An arginine on a β-strand marks this site on dihydrodipicolinate reductase from Roseobacteraceae, a surface made of strands and loops. The binder is a 123-residue nanobody. Every structure and binding outcome here is a computational prediction, and none comes from an experiment.

Target: MRLCRALMPLVLLLCGPVSAQTQLSPEEFMDHAAGRTLTFESLGTGRLVGIEEFLSRQRTVWARSDGSCTYGEVTLTDSQVCFRYEDQWGVNHCWTPYEVDGTIIVVSPGGSRQRVSRITDQPVACYDPPMS

Starting nanobody: EVKLVESGGGLVQPGGSLRLSCAASGGIGSLALVGWYRQTPGKQRDLVADIFSNGNKIYGDSVKGRFTISRDNTKNTVYLQMNSLKPEDTAVYYCARLDRVPTGGGYRYADYWGQGTQVTVSS

Predicted complex (target, then binder):
Amino acid sequence: MRLCRALMPLVLLLCGPVSAQTQLSPEEFMDHAAGRTLTFESLGTGRLVGIEEFLSRQRTVWARSDGSCTYGEVTLTDSQVCFRYEDQWGVNHCWTPYEVDGTIIVVSPGGSRQRVSRITDQPVACYDPPMS
Amino acid sequence: EVKLVESGGGLVQPGGSLRLSCAASGGIGSLALVGWYRQTPGKQRDLVADIFSNGNKIYGDSVKGRFTISRDNTKNTVYLQMNSLKPEDTAVYYCARLDRVPTGGGYRYADYWGQGTQVTVSS
């Protein structure tokens, strides 16, 4: 507590545990996402993780960097948005959403962080893997 | 455009059975998946069951072992057999279909939803 008081006269942003970060409810995240296409980038590296089209509040299409797609289902907990994909149905990917300076950030239980770098109304483009 | 026609909803006593049907017609594309969601007032839609183009099936946790999804490809129809019904299964049941639609050089997905059919489980 005393460390926050020592910093208040000069920089107000130093007083909070994550001073620029506001947790979104899962429902608030879905209000931004449903009917739209979101680009996710790794916060640490800036690399494209993938592009997710939210067909509705329940269904998604996930496009990988190679252009291949898989189908996703969305479920909500009290605090997280969870995704399960057809090609890895046994894995449930849950994320706690935040808004940081107008940008949506998602955080996994393991501490992985991604940012939503783009939101569009365009459907995701999908391509078959280069096998044939 | 795809048109989805749901049938089979109604009133049933606890422990009873119902069979829902969803027939697809119109500009049907290449199926990716089709299935059922349900919604009670004030809640989000929940997955009940999906069947994928490869035949894989997925069930919501609360219906696993009691409900069975199946598909007749020749009729473009999906079925949900609901056994051992409970009052908690009371909801509007929506048919939902996802198709692959060719585009220049690739494809996109098109999502279709039925209007819903009421299932009521009460004595």
């Amino acid at each position: 507590m005393r460390l926050c008081r020592a910093l208040m006269p000069l920089v107000l942003l130093l007083c909070g545990p994550v001073s620029a970060q506001t947790q979104l409810s899962p429902e608030e995240f879905m209000d931004h996402a449903a009917g739209r296409t979101l680009t996710f980038e790794s916060l640490g590296t800036g690399r494209l993780v993938g592009i997710e089209e939210f067909l509705s509040r329940q269904r998604t299409v996930w496009a990988r960097s190679d252009g291949s797609c898989t189908y996703g289902e969305v479920t909500l907990t009290d605090s997280q948005v969870c995704f399960r994909y057809e090609d890895q149905w046994g894995v449930n990917h849950c994320w706690t959403p935040y808004e940081v300076d107008g940008t949506i950030i998602v955080v996994s239980p393991g501490g992985s962080r991604q940012r939503v770098s783009r939101i569009t109304d365009q459907p995701v483009a999908c391509y078959d893997p280069p096998m044939s | 455009e795809v048109k989805l026609v749901e049938s089979g909803g109604g009133l049933v006593q606890p422990g009873g059975s119902l069979r829902l049907s969803c027939a697809a017609s119109g500009g049907i594309g290449s199926l990716a998946l089709v299935g059922w969601y349900r919604q009670t007032p004030g809640k989000q839609r929940d997955l009940v069951a999906d069947i994928f183009s490869n035949g894989n099936k997925i069930y919501g946790d609360s219906v696993k072992g009691r409900f069975t999804i199946s598909r007749d490809n020749t009729k473009n129809t999906v079925y949900l057999q609901m056994n051992s019904l409970k009052p908690e299964d009371t909801a509007v049941y929506y048919c939902a279909r996802l198709d692959r639609v060719p585009t220049g050089g690739g494809y996109r997905y098109a999502d279709y939803w039925g209007q819903g059919t009421q299932v009521t489980v009460s004595s």

Numbering runs sequentially along each chain, not by an antibody scheme, which makes that target arginine Arg59. All substitutions are in the binder. Each mutant is built on and compared with the current lead, initially the starting nanobody.

## Mutant 1: position 111

What verdict describes the predicted effect of Asp111Gly on binding?

Decline. The substitution removes a negative charge from the binder's CDR3 loop and frees its backbone. Extra flexibility may be the cost, but neither this mutant nor the starting nanobody can be placed reliably on the target.

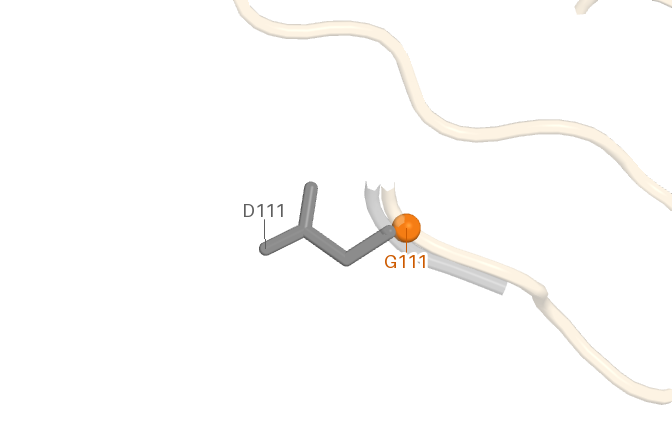
Asp111Gly, with the old side chain gray and the new residue orange; target residues, blue in close-ups, are too distant to appear. Each close-up shows one of several predicted models, with close polar atoms joined by dashes; only those that persist from model to model count as bonds in the text.

## Mutant 2: position 110

Is Ala110Pro expected to hold the target more tightly?

Seemingly not; its modelled grip loosens. Proline restricts the backbone and removes an amide hydrogen, which may suit this part of CDR3 poorly. There is no dependable pose to check that against.

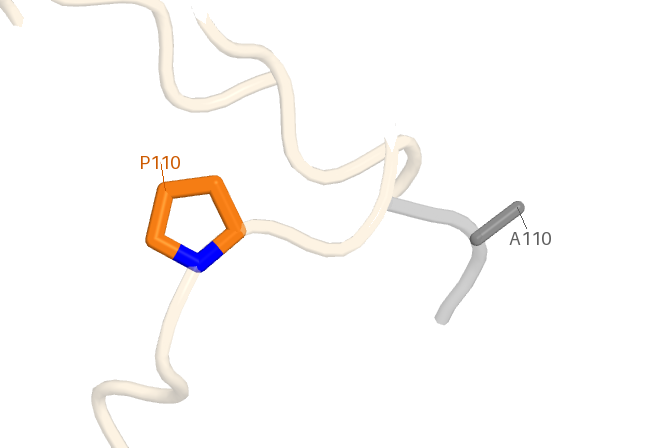
Ala110Pro, with no target residue near enough to draw.

## Mutant 3: positions 98 and 109

Suppose Leu98Ser and Tyr109Arg are introduced. Is binding predicted to drop?

Yes, it is predicted to drop. CDR3 trades a leucine and an aromatic ring for a small polar group and a positive charge. The binding geometry remains uncertain, and the two effects cannot be separated.

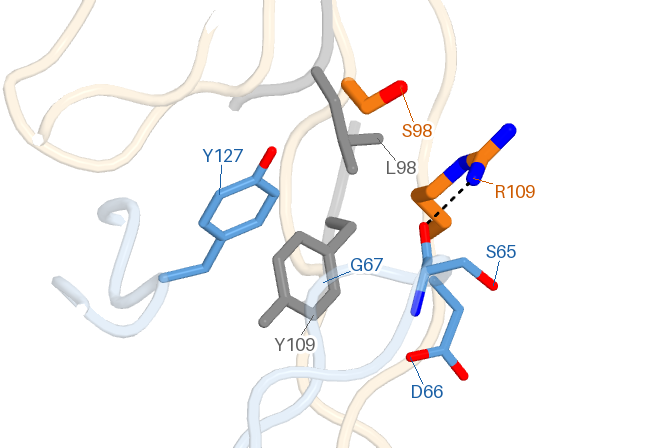
Leu98Ser and Tyr109Arg, with target Ser65, Asp66, Gly67 and Tyr127.

## Mutant 4: position 98

Does Leu98Gln strengthen the binder's hold?

No, computed binding gets weaker. Glutamine is close to leucine in size but polar, so this CDR3 position may prefer a hydrophobic side chain. No trustworthy contacts are available for either version.

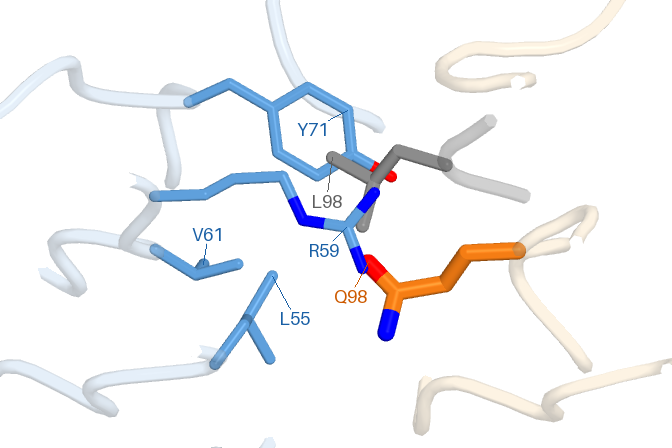
Leu98Gln, with target Leu55, Arg59, Val61 and Tyr71.

## Mutant 5: position 109

What is the predicted consequence of Tyr109Thr?

Decline. Threonine keeps a hydroxyl but lacks tyrosine's ring and reach. That suggests one or both matter here in CDR3, although the complex is still too uncertain to show why.

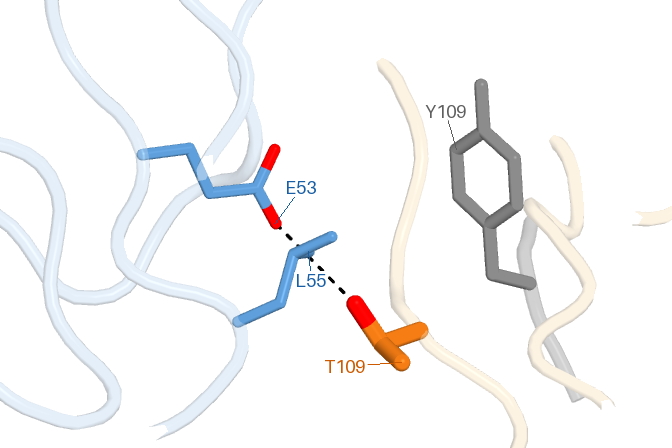
Tyr109Thr, with target Glu53 and Leu55.

## Mutant 6: positions 52, 109 and 111

Does a mutant carrying Phe52Ala, Tyr109Phe and Asp111Glu hold on more tightly?

Apparently not; its predicted hold weakens. CDR2 loses a ring, while CDR3 loses a hydroxyl and lengthens an acidic side chain. With no settled pose, contacts cannot assign the blame. The starting nanobody remains the current lead.

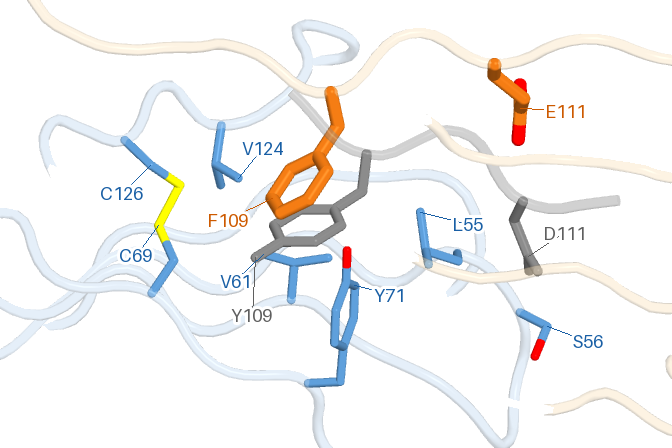
Tyr109Phe and Asp111Glu, with target residues including Leu55, Val61, Tyr71 and Cys126.

## Mutant 7: position 106

If Gly106Phe is introduced, is binding predicted to fall?

No, it is predicted to rise, and this mutant becomes the current lead. The nanobody now takes a credible pose, with Phe106 in CDR3 resting against target Ala125 and Tyr127.

Glycine has no side chain to offer that loop, whereas a phenyl ring can cover both a methyl group and another ring. This nonpolar contact, perhaps helped by a stiffer backbone, probably anchors CDR3.

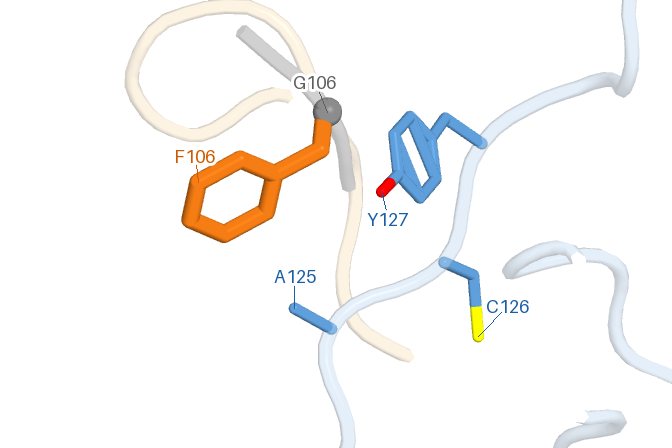
Gly106Phe, with target Ala125, Cys126 and Tyr127.

## Mutant 8: positions 54 and 108

Do Asn54Ser and Arg108Tyr together strengthen binding?

Yes, modelled binding strengthens, and both carry forward. In CDR3, Arg108 meets only target Pro123, while Tyr108 lies along Pro123, Val124 and Ala125. A ring plausibly suits this nonpolar stretch better than a charged group does.

Binder framework residue Leu47 also gains contact with target Glu73. Position 54 in CDR2 has no lasting target contact in either form, though it may still contribute.

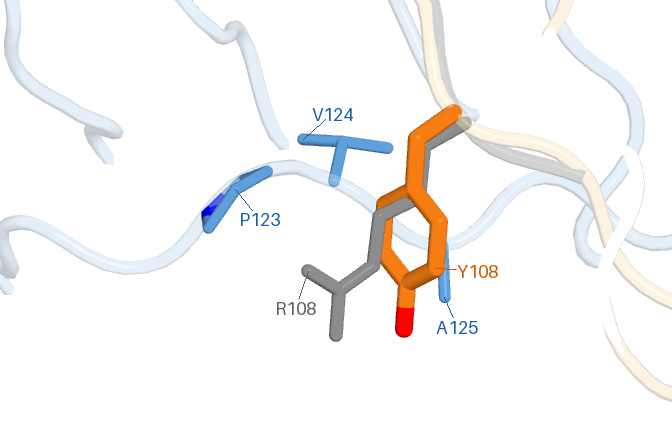
Arg108Tyr, with target Pro123, Val124 and Ala125.

## Mutant 9: positions 52, 57 and 105

Which word sums up the predicted effect of Phe52Leu, Lys57Ile and Gly105Arg?

Improvement, so all three join the current lead. In CDR3, Gly105 only grazes target Tyr127 and Asp128. Arg105 lies against Tyr127 and Pro130 and forms a backbone-to-backbone hydrogen bond with Asp128, an interaction that does not use its charge.

In CDR2, Phe52 contacts target Tyr71 and Glu86, whereas Leu52 contacts Arg59 and Tyr71. Ile57 brushes Arg59, where Lys57 has no stable partner.

The nanobody also shifts. Its Ser54 and Asn56 gain hydrogen bonds to target Glu86 and Arg59 respectively, and its Leu47 reaches Gln58. Binder Tyr37 loses contact with Gln58 and Arg59, along with its hydrogen bond to Tyr71. The benefit may come from this whole rearrangement.

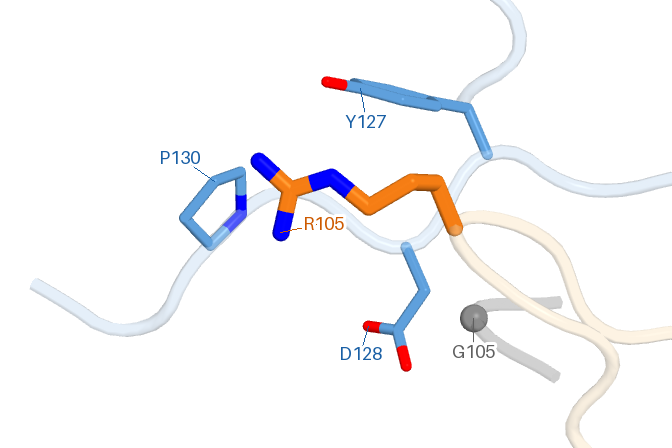
Gly105Arg, with target Tyr127, Asp128 and Pro130.

## Mutant 10: position 111

Does Asp111Ser give a tighter grip?

Seemingly yes; predicted binding improves, and the serine is kept. The contacts do not explain it: neither residue steadily touches the target, and binder Tyr109 loses contact with target Cys126. Serine may shed the charge without loosening CDR3 as glycine could, but Asp111Gly belongs to a different background, so the comparison is tentative.

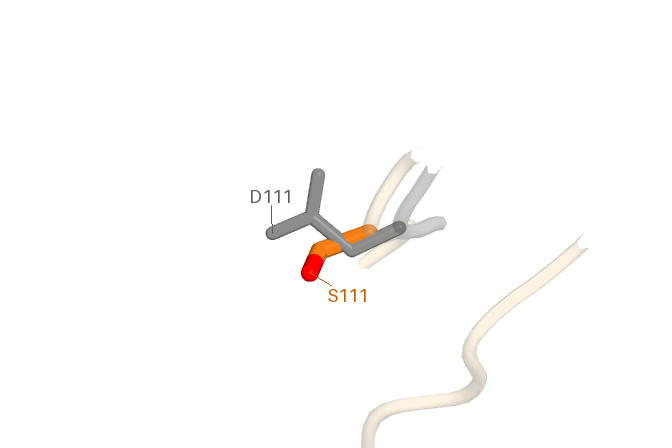
Asp111Ser, with no target residue within drawing distance.

## Mutant 11: positions 50, 56 and 107

Assume Asp50Trp, Asn56Tyr and Tyr107Met are introduced. Is binding predicted to drop?

Yes, the predicted drop is steep, and no reliable pose survives. In the current lead's CDR2, Asp50 forms a salt bridge with target Arg59, while Asn56 hydrogen-bonds to that arginine and touches Trp89. In CDR3, Tyr107 pairs backbones with target Cys126 and lies along Cys126 through Asp128.

Tryptophan cannot replace the salt bridge, and the new rings may crowd Arg59. Any of the substitutions could contribute, and none is kept.

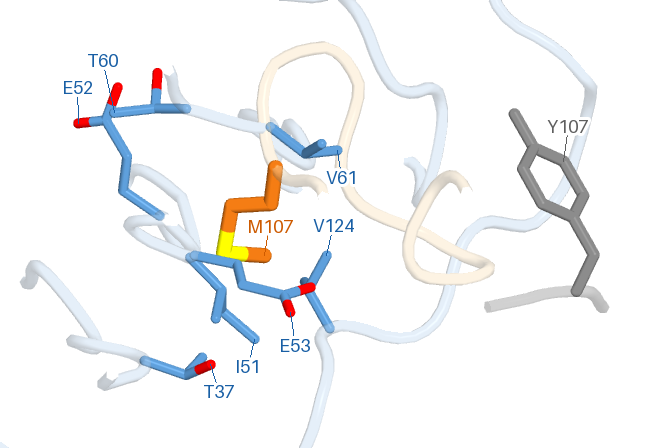
Tyr107Met, with the mutant overlaid on the earlier pose and target residues including Ile51, Glu53, Val61 and Val124.

## Mutant 12: positions 58, 107 and 108

Do Ile58His, Tyr107Asn and Tyr108Met strengthen the hold on the target?

No, computed binding gets much weaker, and the current lead stands. Asn107 retains only target Tyr127, losing the tyrosine's contacts with Cys126 and Asp128, including the backbone hydrogen bond to Cys126. Met108 gives up Tyr108's contact with target Pro123. As the pose moves, binder Phe106 leaves Cys126 and Tyr127, and binder Tyr109 leaves Val61.

His58 in CDR2 keeps isoleucine's contacts with target Gln58, Arg59 and Glu73 and adds hydrogen bonds to the latter two. Binder Asn56 and Leu98 gain hydrogen bonds too. These additions apparently cannot offset CDR3's reduced contact with the target loop.

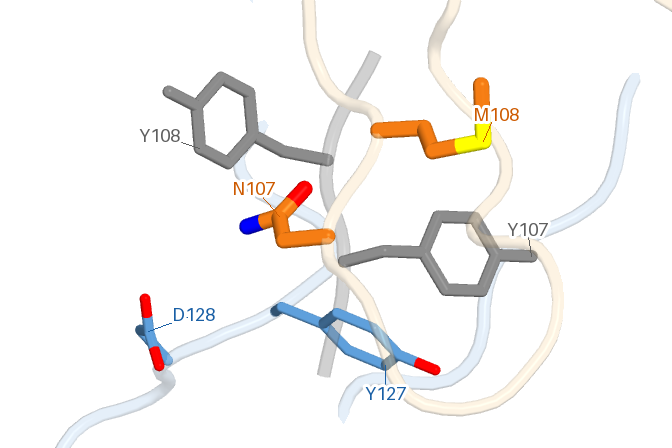
Tyr107Asn and Tyr108Met, with target Tyr127 and Asp128.

## Mutant 13: positions 50, 98 and 105

In brief, what is the predicted binding consequence of Asp50Lys, Leu98Thr and Arg105Tyr?

A large decline, with no dependable placement on the target, so none is kept. Lys50 puts a positive charge where aspartate pairs with target Arg59, making repulsion a likely cause. However, Thr98 also replaces a leucine touching target Leu55, and Tyr105 replaces an arginine resting on target Tyr127, so the charge reversal is not isolated.

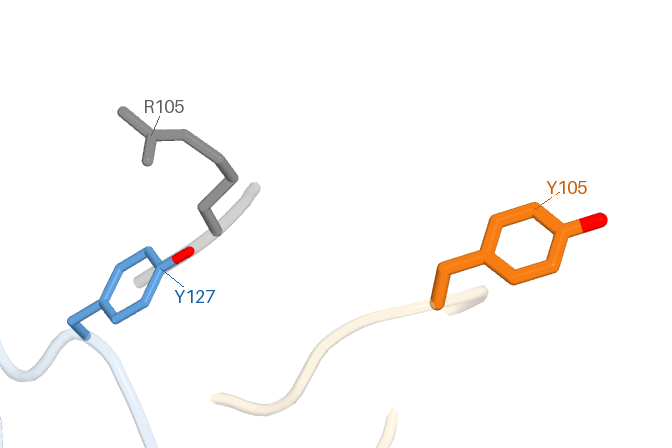
Arg105Tyr, with the mutant overlaid on the earlier pose beside target Tyr127.

## Mutant 14: positions 34, 98 and 110

Does the nanobody hold on more tightly with Val34Met, Leu98Ile and Ala110Tyr?

It seems so; modelled binding improves, and this becomes the current lead. Ile98 preserves leucine's contact with target Leu55, consistent with a hydrophobic preference there. Tyr110 just reaches target Pro123, where alanine has no steady contact. Position 34 in CDR1 has no persistent target partner either way.

Elsewhere, binder Tyr37 gains contact with target Ser56, Tyr108 regains Val124, and Asn56 adds a backbone hydrogen bond to Arg59. The gain may reflect a better overall fit.

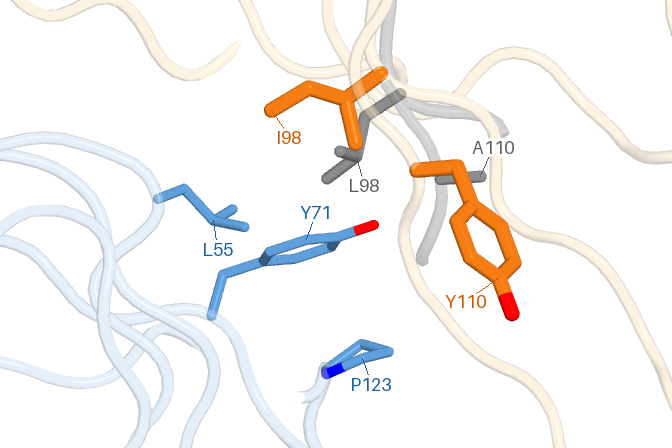
Leu98Ile and Ala110Tyr, with target Leu55, Tyr71 and Pro123.

## Mutant 15: positions 100, 105 and 109

Do Arg100Tyr, Arg105Met and Tyr109Phe strengthen binding?

No, predicted binding weakens, and these CDR3 substitutions are dropped. Tyr100 settles against target Pro129 and Pro130, where Arg100 merely skims Asp128. But Met105 only brushes Cys126 and Tyr127, losing arginine's fuller Tyr127 contact and its backbone bond to Asp128. Phe109 still touches target Val61 and Tyr71 but lacks tyrosine's hydrogen bond to Tyr71.

Binder Leu52 and Tyr107 pick up target Glu86 and Pro129 respectively, while Leu33 loses Arg59 and Tyr107 loses its packing with Cys126. The lost hydrogen bonds and packing plausibly outweigh the new contacts.

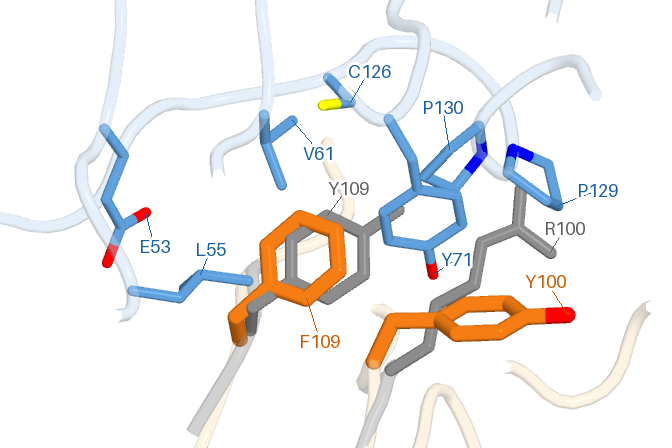
Arg100Tyr and Tyr109Phe, with target residues including Val61, Tyr71, Pro129 and Pro130.

## What the predictions favor

The best design is mutant 14, predicted to bind far better than the start and with a confidently modelled interface. It carries Val34Met, Phe52Leu, Asn54Ser, Lys57Ile, Leu98Ile, Gly105Arg, Gly106Phe, Arg108Tyr, Ala110Tyr and Asp111Ser.

Final nanobody: EVKLVESGGGLVQPGGSLRLSCAASGGIGSLALMGWYRQTPGKQRDLVADILSSGNIIYGDSVKGRFTISRDNTKNTVYLQMNSLKPEDTAVYYCARIDRVPTGRFYYYYSYWGQGTQVTVSS

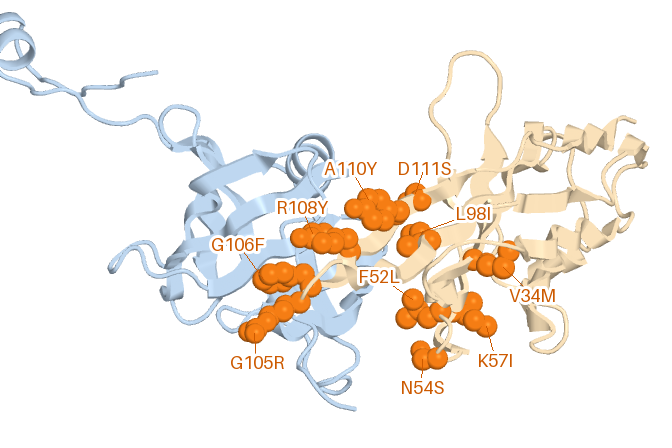
The final complex, with the target pale blue, the binder pale orange and side chains that differ from the start as orange spheres.

Along the target loop from Pro123 to Asp128, the predictions favor aromatic side chains at binder positions 106 to 108, with backbone hydrogen bonds from Arg105 and Tyr107. Phe106 has the clearest support, since its substitution is tested alone. They also favor a branched hydrophobic residue at 98 against target Leu55, and tyrosine at 109 to touch target Val61 and hydrogen-bond to Tyr71. At 111, which makes no steady contact, serine is preferred to aspartate.

Around target Arg59, the favored binder supplies a negative charge at 50, a hydrogen-bonding Asn56, and aliphatic packing from Leu33, Leu52 and Ile58. Its Ser54 offers a small polar partner to target Glu86.

The predictions disfavor polar residues at 98, replacing Tyr109, and, in the starting background, proline at 110 or glycine at 111. The largest predicted losses come from combined substitutions that remove Asp50 or strip rings from 107 and 108, so those features are best preserved, even when an alternative offers new hydrogen bonds elsewhere.